Engineer: The target is the C-terminal domain of human glutathione S-transferase theta-2: DLQARARVHEYLGWHADCIRGTFGIPLWVQVLGPLIGVQVPKEKVERNRTAMDQALQWLEDKFLGDRPFLAGQQVTLADLMALEELMQPVALGYELFEGRPRLAAWRGRVEAFLGAELCQEAHSIILSILEQAAKKT

The starting design is an 81-residue minibinder: SRLRRGLEAEWLKILARLMLEAGRISPAQERRINRVASEYARTGDARGFRQALREILEASGGDYTEADFLDFLSFEALDFF

The two are predicted to dock like this:
Amino acid sequence: DLQARARVHEYLGWHADCIRGTFGIPLWVQVLGPLIGVQVPKEKVERNRTAMDQALQWLEDKFLGDRPFLAGQQVTLADLMALEELMQPVALGYELFEGRPRLAAWRGRVEAFLGAELCQEAHSIILSILEQAAKKT
Amino acid sequence: SRLRRGLEAEWLKILARLMLEAGRISPAQERRINRVASEYARTGDARGFRQALREILEASGGDYTEADFLDFLSFEALDFF
Repeated sequence: DLQARARVHEYLGWHADCIRGTFGIPLWVQVLGPLIGVQVPKEKVERNRTAMDQALQWLEDKFLGDRPFLAGQQVTLADLMALEELMQPVALGYELFEGRPRLAAWRGRVEAFLGAELCQEAHSIILSILEQAAKKT
Repeated sequence: SRLRRGLEAEWLKILARLMLEAGRISPAQERRINRVASEYARTGDARGFRQALREILEASGGDYTEADFLDFLSFEALDFF
């Protein structure tokens, strides 16, 4: 489907420009910074919160809209890329989906696509990475 | 590192699931790719892993580039360790 392919690559371009790394800053604030003795400045933390909020709203309003998935009717790499980025702060306890019901439902659909076993395996490795980081202090 | 290989293996399994649900590989192919991913995580032998990734890329029929999949396979938090 040429339209779906085009939408996937539009998302991946936007992801690279506007989303990648943004949802990793909480890991720096809570885990990596303390581990190596670096404090993330308060103003960077606040800018990051604003950037995350703006990215989430754009994702919900402009990429997802009324569609079940980011590129249309089927799961694509776009959904997987987005989920993996967003689940970083979620693993640290952040509330990303409050006030964003369409995005919350989207997350459920993508996780259902992966199935409980595969989804749990991926999350368990992320948690293992966080646990190993904590032990190095 | 072992953690990086573990994550890469899980991401490869997710890519295989994507291809299975798109009808581009069979369930038997998915199971084989899953076994290859697990072996890579355990041993560090990347030959089967690279073969499986190439197989997935070919199955995609041009829907994705190698760069797209490599970007998905990276996890920036690991770069800080």

How does it sit on the target?

Analyst: The binder's first helix lies along target helices, with Leu3 and Leu7 near the target's Ile129 and Ile125, and Ile14 and Leu18 against its Leu80. Binder Tyr64, Phe69 and Phe72 gather around target Leu77, while binder Phe80 and Phe81 reach target Trp28 and Leu32. All structures and binding effects here are computed, and would need experiments to confirm them.

Engineer: Does Gly6Arg compromise binding relative to the starting design?

Analyst: Yes, it is predicted to compromise it severely. Gly6, in the binder's first helix, only grazes target Ile125, and with arginine there the binder has no reliable placement. A long side chain may be hard to accommodate in this setting, but no contacts establish that. The starting design remains the parent, meaning the best so far.

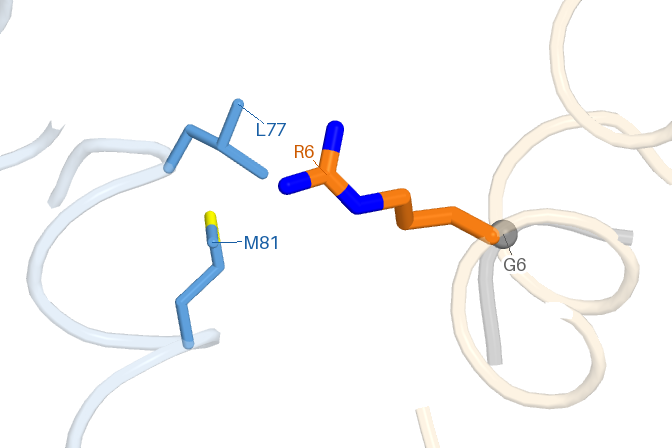
Gly6Arg, with the old binder laid onto the new pose, the old residue in gray, the new in orange, and target Leu77 and Met81 in blue. Throughout, dashed lines are the polar contacts of just the one model drawn; the description keeps to bonds found in a majority of the models.

Engineer: Does Leu3Met make this a better binder?

Analyst: No, a far worse one in the predictions. Near the start of the first helix, Leu3 rests against target Ile129 and Gln132. The methionine variant finds no convincing pose. Both residues are hydrophobic, so leucine's branched shape may matter more than greasiness alone.

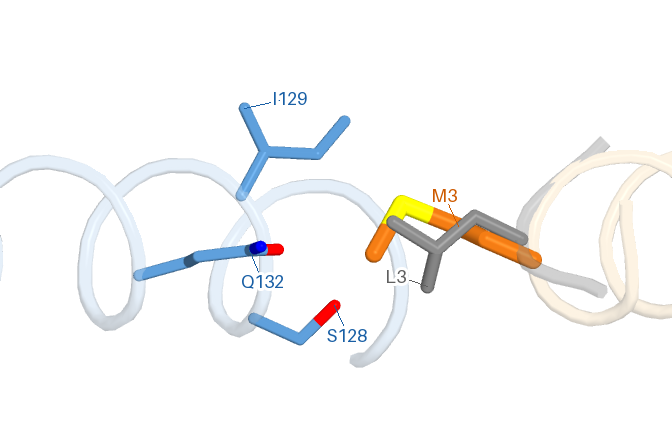
Leu3Met beside target Ser128, Ile129 and Gln132.

Engineer: What happens to affinity when Leu15Met is introduced?

Analyst: Predicted affinity holds steady. Leu15, also in the first helix, only brushes target Leu77, and methionine makes no lasting contact. Some contacts shift elsewhere, but this position seems to contribute little directly. The parent keeps leucine.

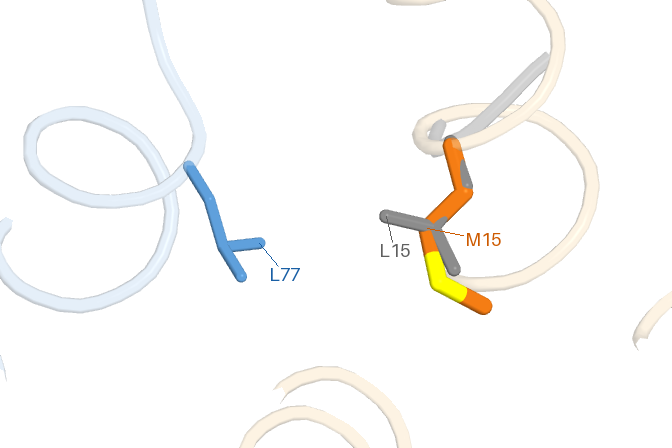
Leu15Met with target Leu77.

Engineer: Is the Tyr64Lys variant expected to keep, gain or lose binding?

Analyst: It is expected to lose a great deal. From a binder loop, Tyr64 lies against target Leu77 and hydrogen-bonds to its backbone. With lysine, no dependable pose emerges. A flexible, charged chain probably cannot replace a ring that supplies both a packing surface and a well-placed polar group.

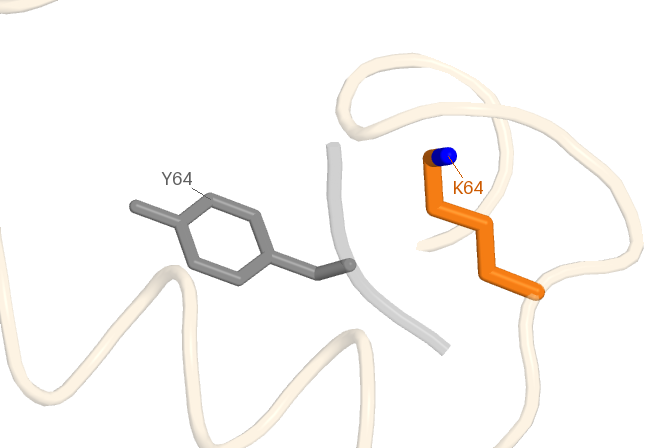
Tyr64Lys, with the old binder laid onto the new pose and no target residue close enough to draw.

Engineer: Compare the Phe72Leu variant with the parent: which binds more tightly?

Analyst: The parent is predicted to. Phe72, in the binder's fourth helix, spans target Leu77, Leu80 and Met81, whereas leucine reaches only Met81. Binder Trp11 picks up contacts with target Leu80 and Met81, but apparently cannot make up for the ring's coverage of this hydrophobic patch.

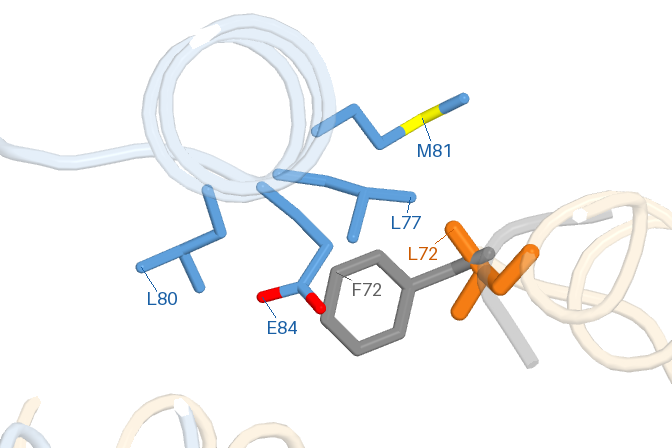
Phe72Leu among target Leu77, Leu80, Met81 and Glu84.

Engineer: Hypothetically, would Leu3Val make binding worse or better?

Analyst: Worse, as modelled. Valine keeps leucine's contacts with target Ile129 and Gln132 and adds Ser128. Farther along the helix, however, binder Ile14 and Arg17 lose target Leu118, and Arg17 loses its hydrogen bond to the backbone of target Leu114. The shorter side chain may change how the whole helix seats.

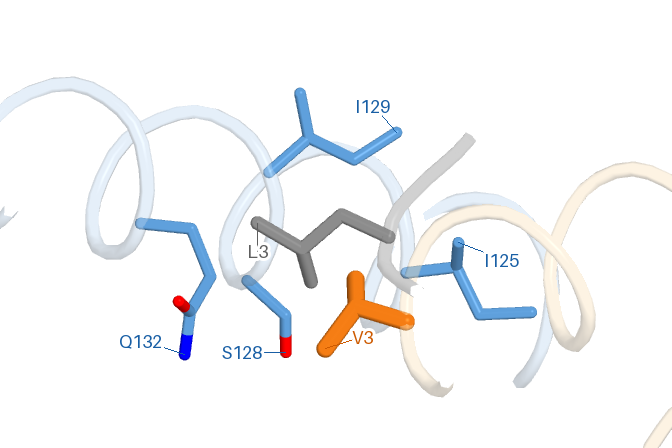
Leu3Val near target Ile125, Ser128, Ile129 and Gln132.

Engineer: Does Leu7Asn compromise binding relative to the parent?

Analyst: No, it is a predicted improvement. Leucine and asparagine both meet target Ile125 from the first helix, so the local contact does not explain it. Elsewhere, binder Phe75 gains target Ile126, and binder Phe80 gains target Leu35 and Ile36, which may outweigh packing lost at target Gln132 and Arg5. This variant becomes the parent.

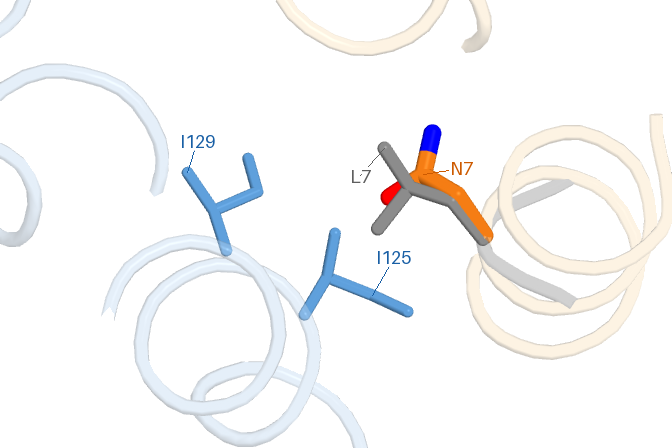
Leu7Asn beside target Ile125 and Ile129.

Engineer: Does Trp11His make that parent a better binder?

Analyst: No, it is computed to be much worse. In the starting design, Trp11 extends from the middle of the first helix to target Glu84 and Ala122. Histidine leaves the binder's placement uncertain. Its smaller, more polar ring probably cannot fill the space between those target helices.

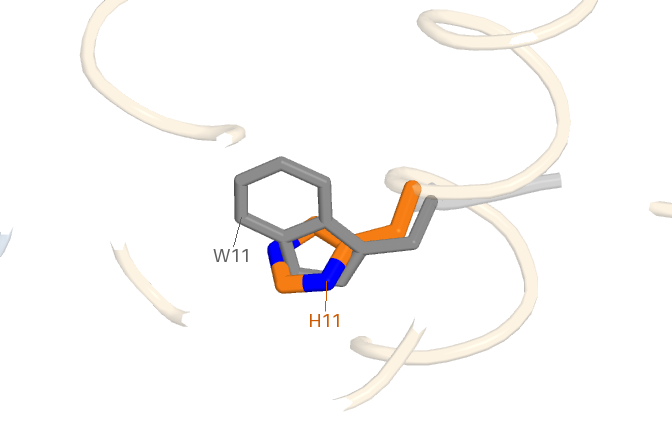
Trp11His, with the old binder overlaid on the new pose and no target residue near enough to show.

Engineer: What happens to affinity with Asp68Ser?

Analyst: It is expected to stay about level. Asp68, in the fourth helix, leans on target Leu12, while serine only skims target Leu12 and Leu77. Elsewhere, some packing is gained and some hydrogen bonding lost. The aspartate looks dispensable, but the mutation is not carried forward.

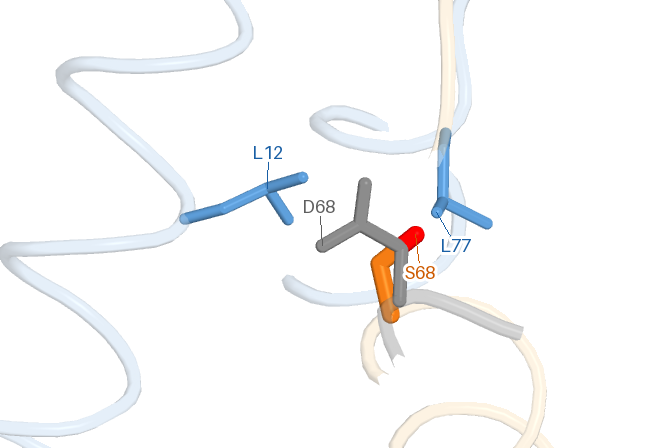
Asp68Ser with target Leu12 and Leu77.

Engineer: Should the Leu3Tyr variant keep, gain or lose binding?

Analyst: It is predicted to lose binding. In this parent, Leu3 makes only light contact with target Ser128, Ile129 and Gln132. Tyrosine presses against Ser128 and Gln132 and hydrogen-bonds to the serine's side chain and backbone. Yet binder Phe80 loses target Leu35, and binder Phe81 loses target Leu32, so the new bonds may cost hydrophobic packing. Methionine, valine and tyrosine all fall short of leucine here.

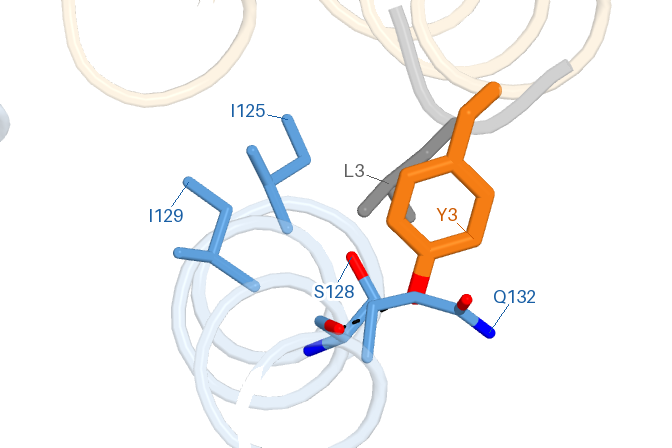
Leu3Tyr near target Ile125, Ser128, Ile129 and Gln132.

Engineer: Which binds more tightly, the Phe80Val variant or the parent?

Analyst: The parent, by a wide predicted margin. Phe80, in the binder's fifth helix, covers target Leu32, Leu35 and Ile36. The valine variant has no trustworthy pose. Although hydrophobic, valine is probably too short to span that patch.

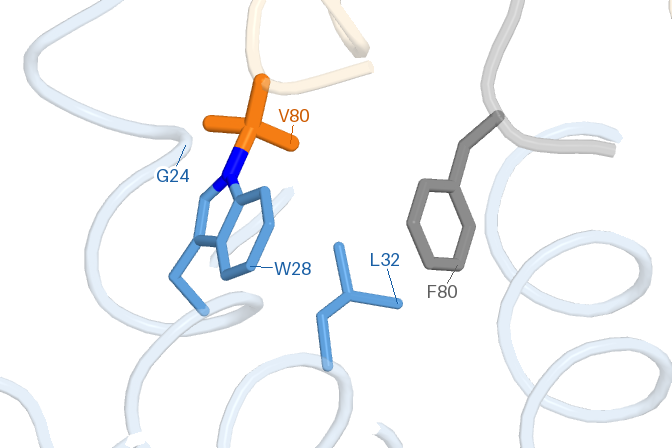
Phe80Val, with the old binder laid onto the new pose and target Gly24, Trp28 and Leu32 drawn.

Engineer: Would Glu10Ala make this binder worse or better?

Analyst: Far better, according to the predictions. Glu10, in the first helix, contacts target Glu121 and Ala122 and hydrogen-bonds to the latter's backbone, but it also puts a negative charge beside that of Glu121. Alanine still touches Glu121, and binder Lys13 now settles against target Leu118 and Glu121. Relief from repulsion plausibly outweighs the lost hydrogen bond. The parent becomes Leu7Asn/Glu10Ala.

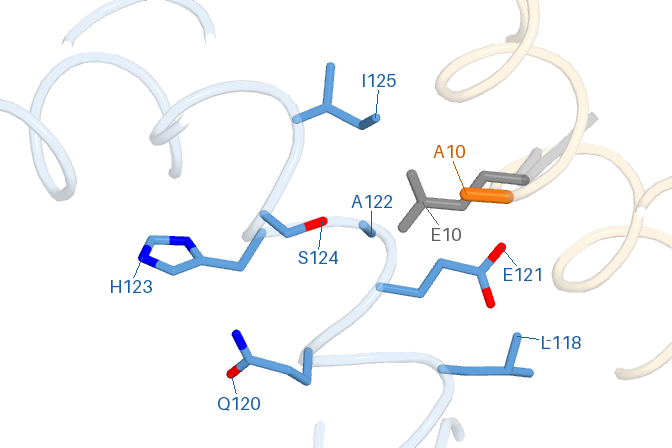
Glu10Ala with target residues including Leu118, Glu121, Ala122 and Ile125.

Engineer: Does Phe72Trp compromise binding relative to this parent?

Analyst: No, it is predicted to match it. Tryptophan keeps phenylalanine's contacts with target Leu77 and Met81 but loses Leu80. Its broader ring may compensate, as may a new hydrogen bond between the backbone of binder Asp71 and target Arg20. Phenylalanine stays.

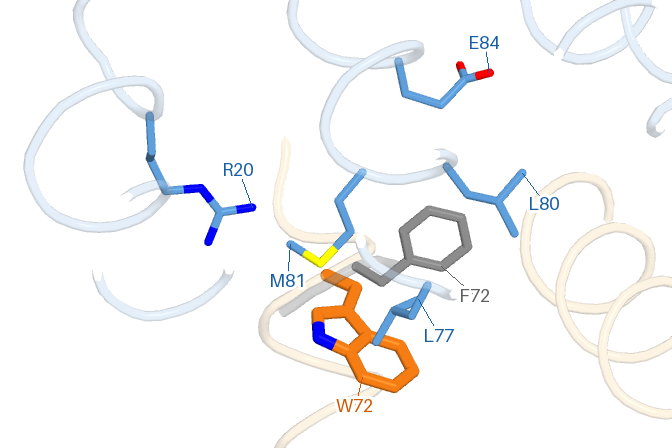
Phe72Trp among target Arg20, Leu77, Leu80, Met81 and Glu84.

Engineer: Does Gly6Arg make a better binder when added to Leu7Asn/Glu10Ala?

Analyst: Yes, a slightly better one as modelled. Where glycine hardly reaches target Ile125, arginine lies against it and hydrogen-bonds to target Ser124 and Ser128. The same mutation fares very badly in the starting design, so its effect depends on context. The changes at binder positions 7 and 10 may give it room, though no variant separates their roles. Arg6 joins the parent.

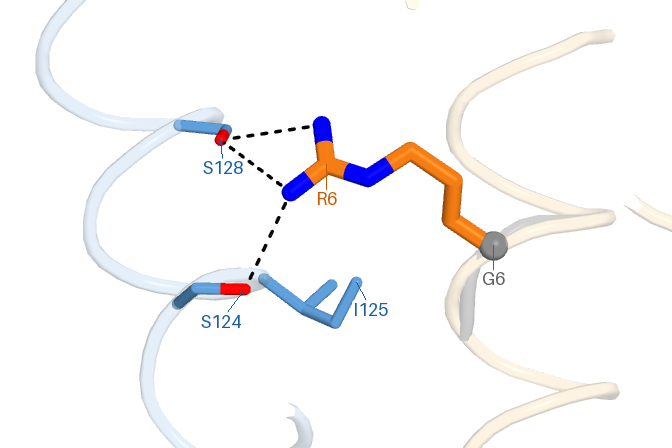
Gly6Arg beside target Ser124, Ile125 and Ser128.

Engineer: What happens to affinity when Asp71Gln is introduced?

Analyst: Computed affinity holds steady. Asp71, in the fourth helix, forms a salt bridge with target Arg20. Glutamine instead hydrogen-bonds to that arginine through its own backbone and touches target Met81, while binder Ser74 also bonds to the arginine. The exchange seems roughly even, and the parent is unchanged.

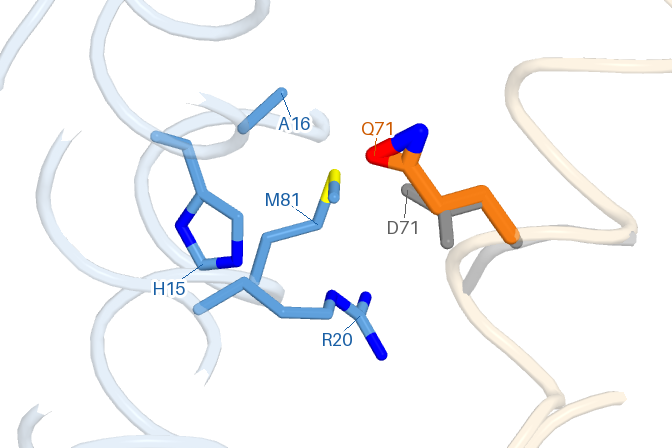
Asp71Gln with target His15, Ala16, Arg20 and Met81.

Engineer: Is the Phe72Tyr variant expected to keep, gain or lose binding?

Analyst: It is expected to lose binding. Tyrosine retains target Leu77 and Met81 but gives up Leu80. Tryptophan loses that contact too without a net penalty, so the likelier cost is putting a hydroxyl into a hydrophobic patch. The parent keeps Phe72.

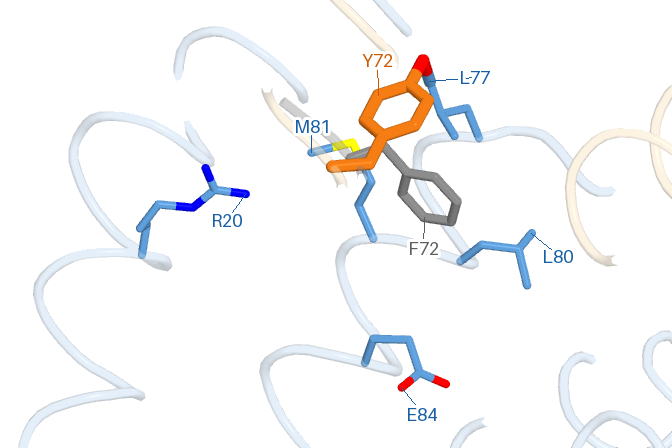
Phe72Tyr among target Arg20, Leu77, Leu80, Met81 and Glu84.

Engineer: Which design ranks best overall?

Analyst: Gly6Arg/Leu7Asn/Glu10Ala, which has a confidently modelled interface and is predicted to bind far better than the start. Its sequence is: SRLRRRNEAAWLKILARLMLEAGRISPAQERRINRVASEYARTGDARGFRQALREILEASGGDYTEADFLDFLSFEALDFF

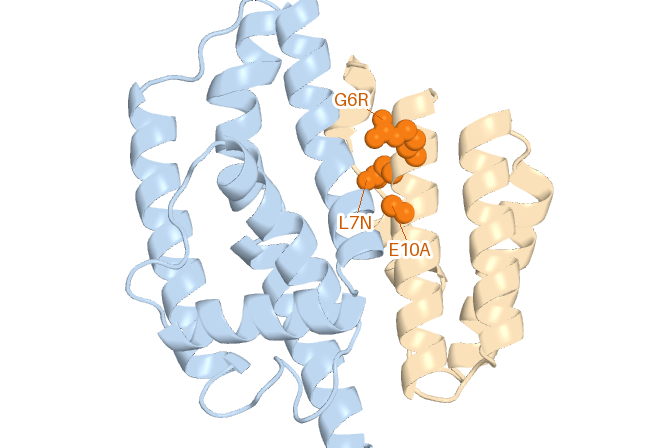
The whole final complex, with the target pale blue, the binder pale orange and the Gly6Arg/Leu7Asn/Glu10Ala side chains as orange spheres.

Engineer: What does this target want from a binder?

Analyst: The predictions favor large, well-fitted aromatic side chains on the binder: Trp11 against target Glu84 and Ala122, Tyr64 at target Leu77, and Phe80 around target Leu32 and Ile36. Binder position 72 suits phenylalanine or tryptophan over target Leu77 and Met81, while leucine and tyrosine do worse. At binder position 3, near target Ile129, leucine beats every alternative tried.

Along the first helix, they favor alanine over an acid at position 10, facing target Glu121, which forms a salt bridge with binder Lys13 in the best design. They also prefer asparagine to leucine at position 7. Arginine at position 6 adds a little through target Ser124 and Ser128, it seems, but that gain appears only in the parent carrying both neighboring mutations. Binder positions 15, 68 and 71 tolerate the substitutions tried.

They argue against shrinking the aromatic anchors, placing negative charge beside target Glu121, and adding hydrogen bonds at the expense of hydrophobic packing.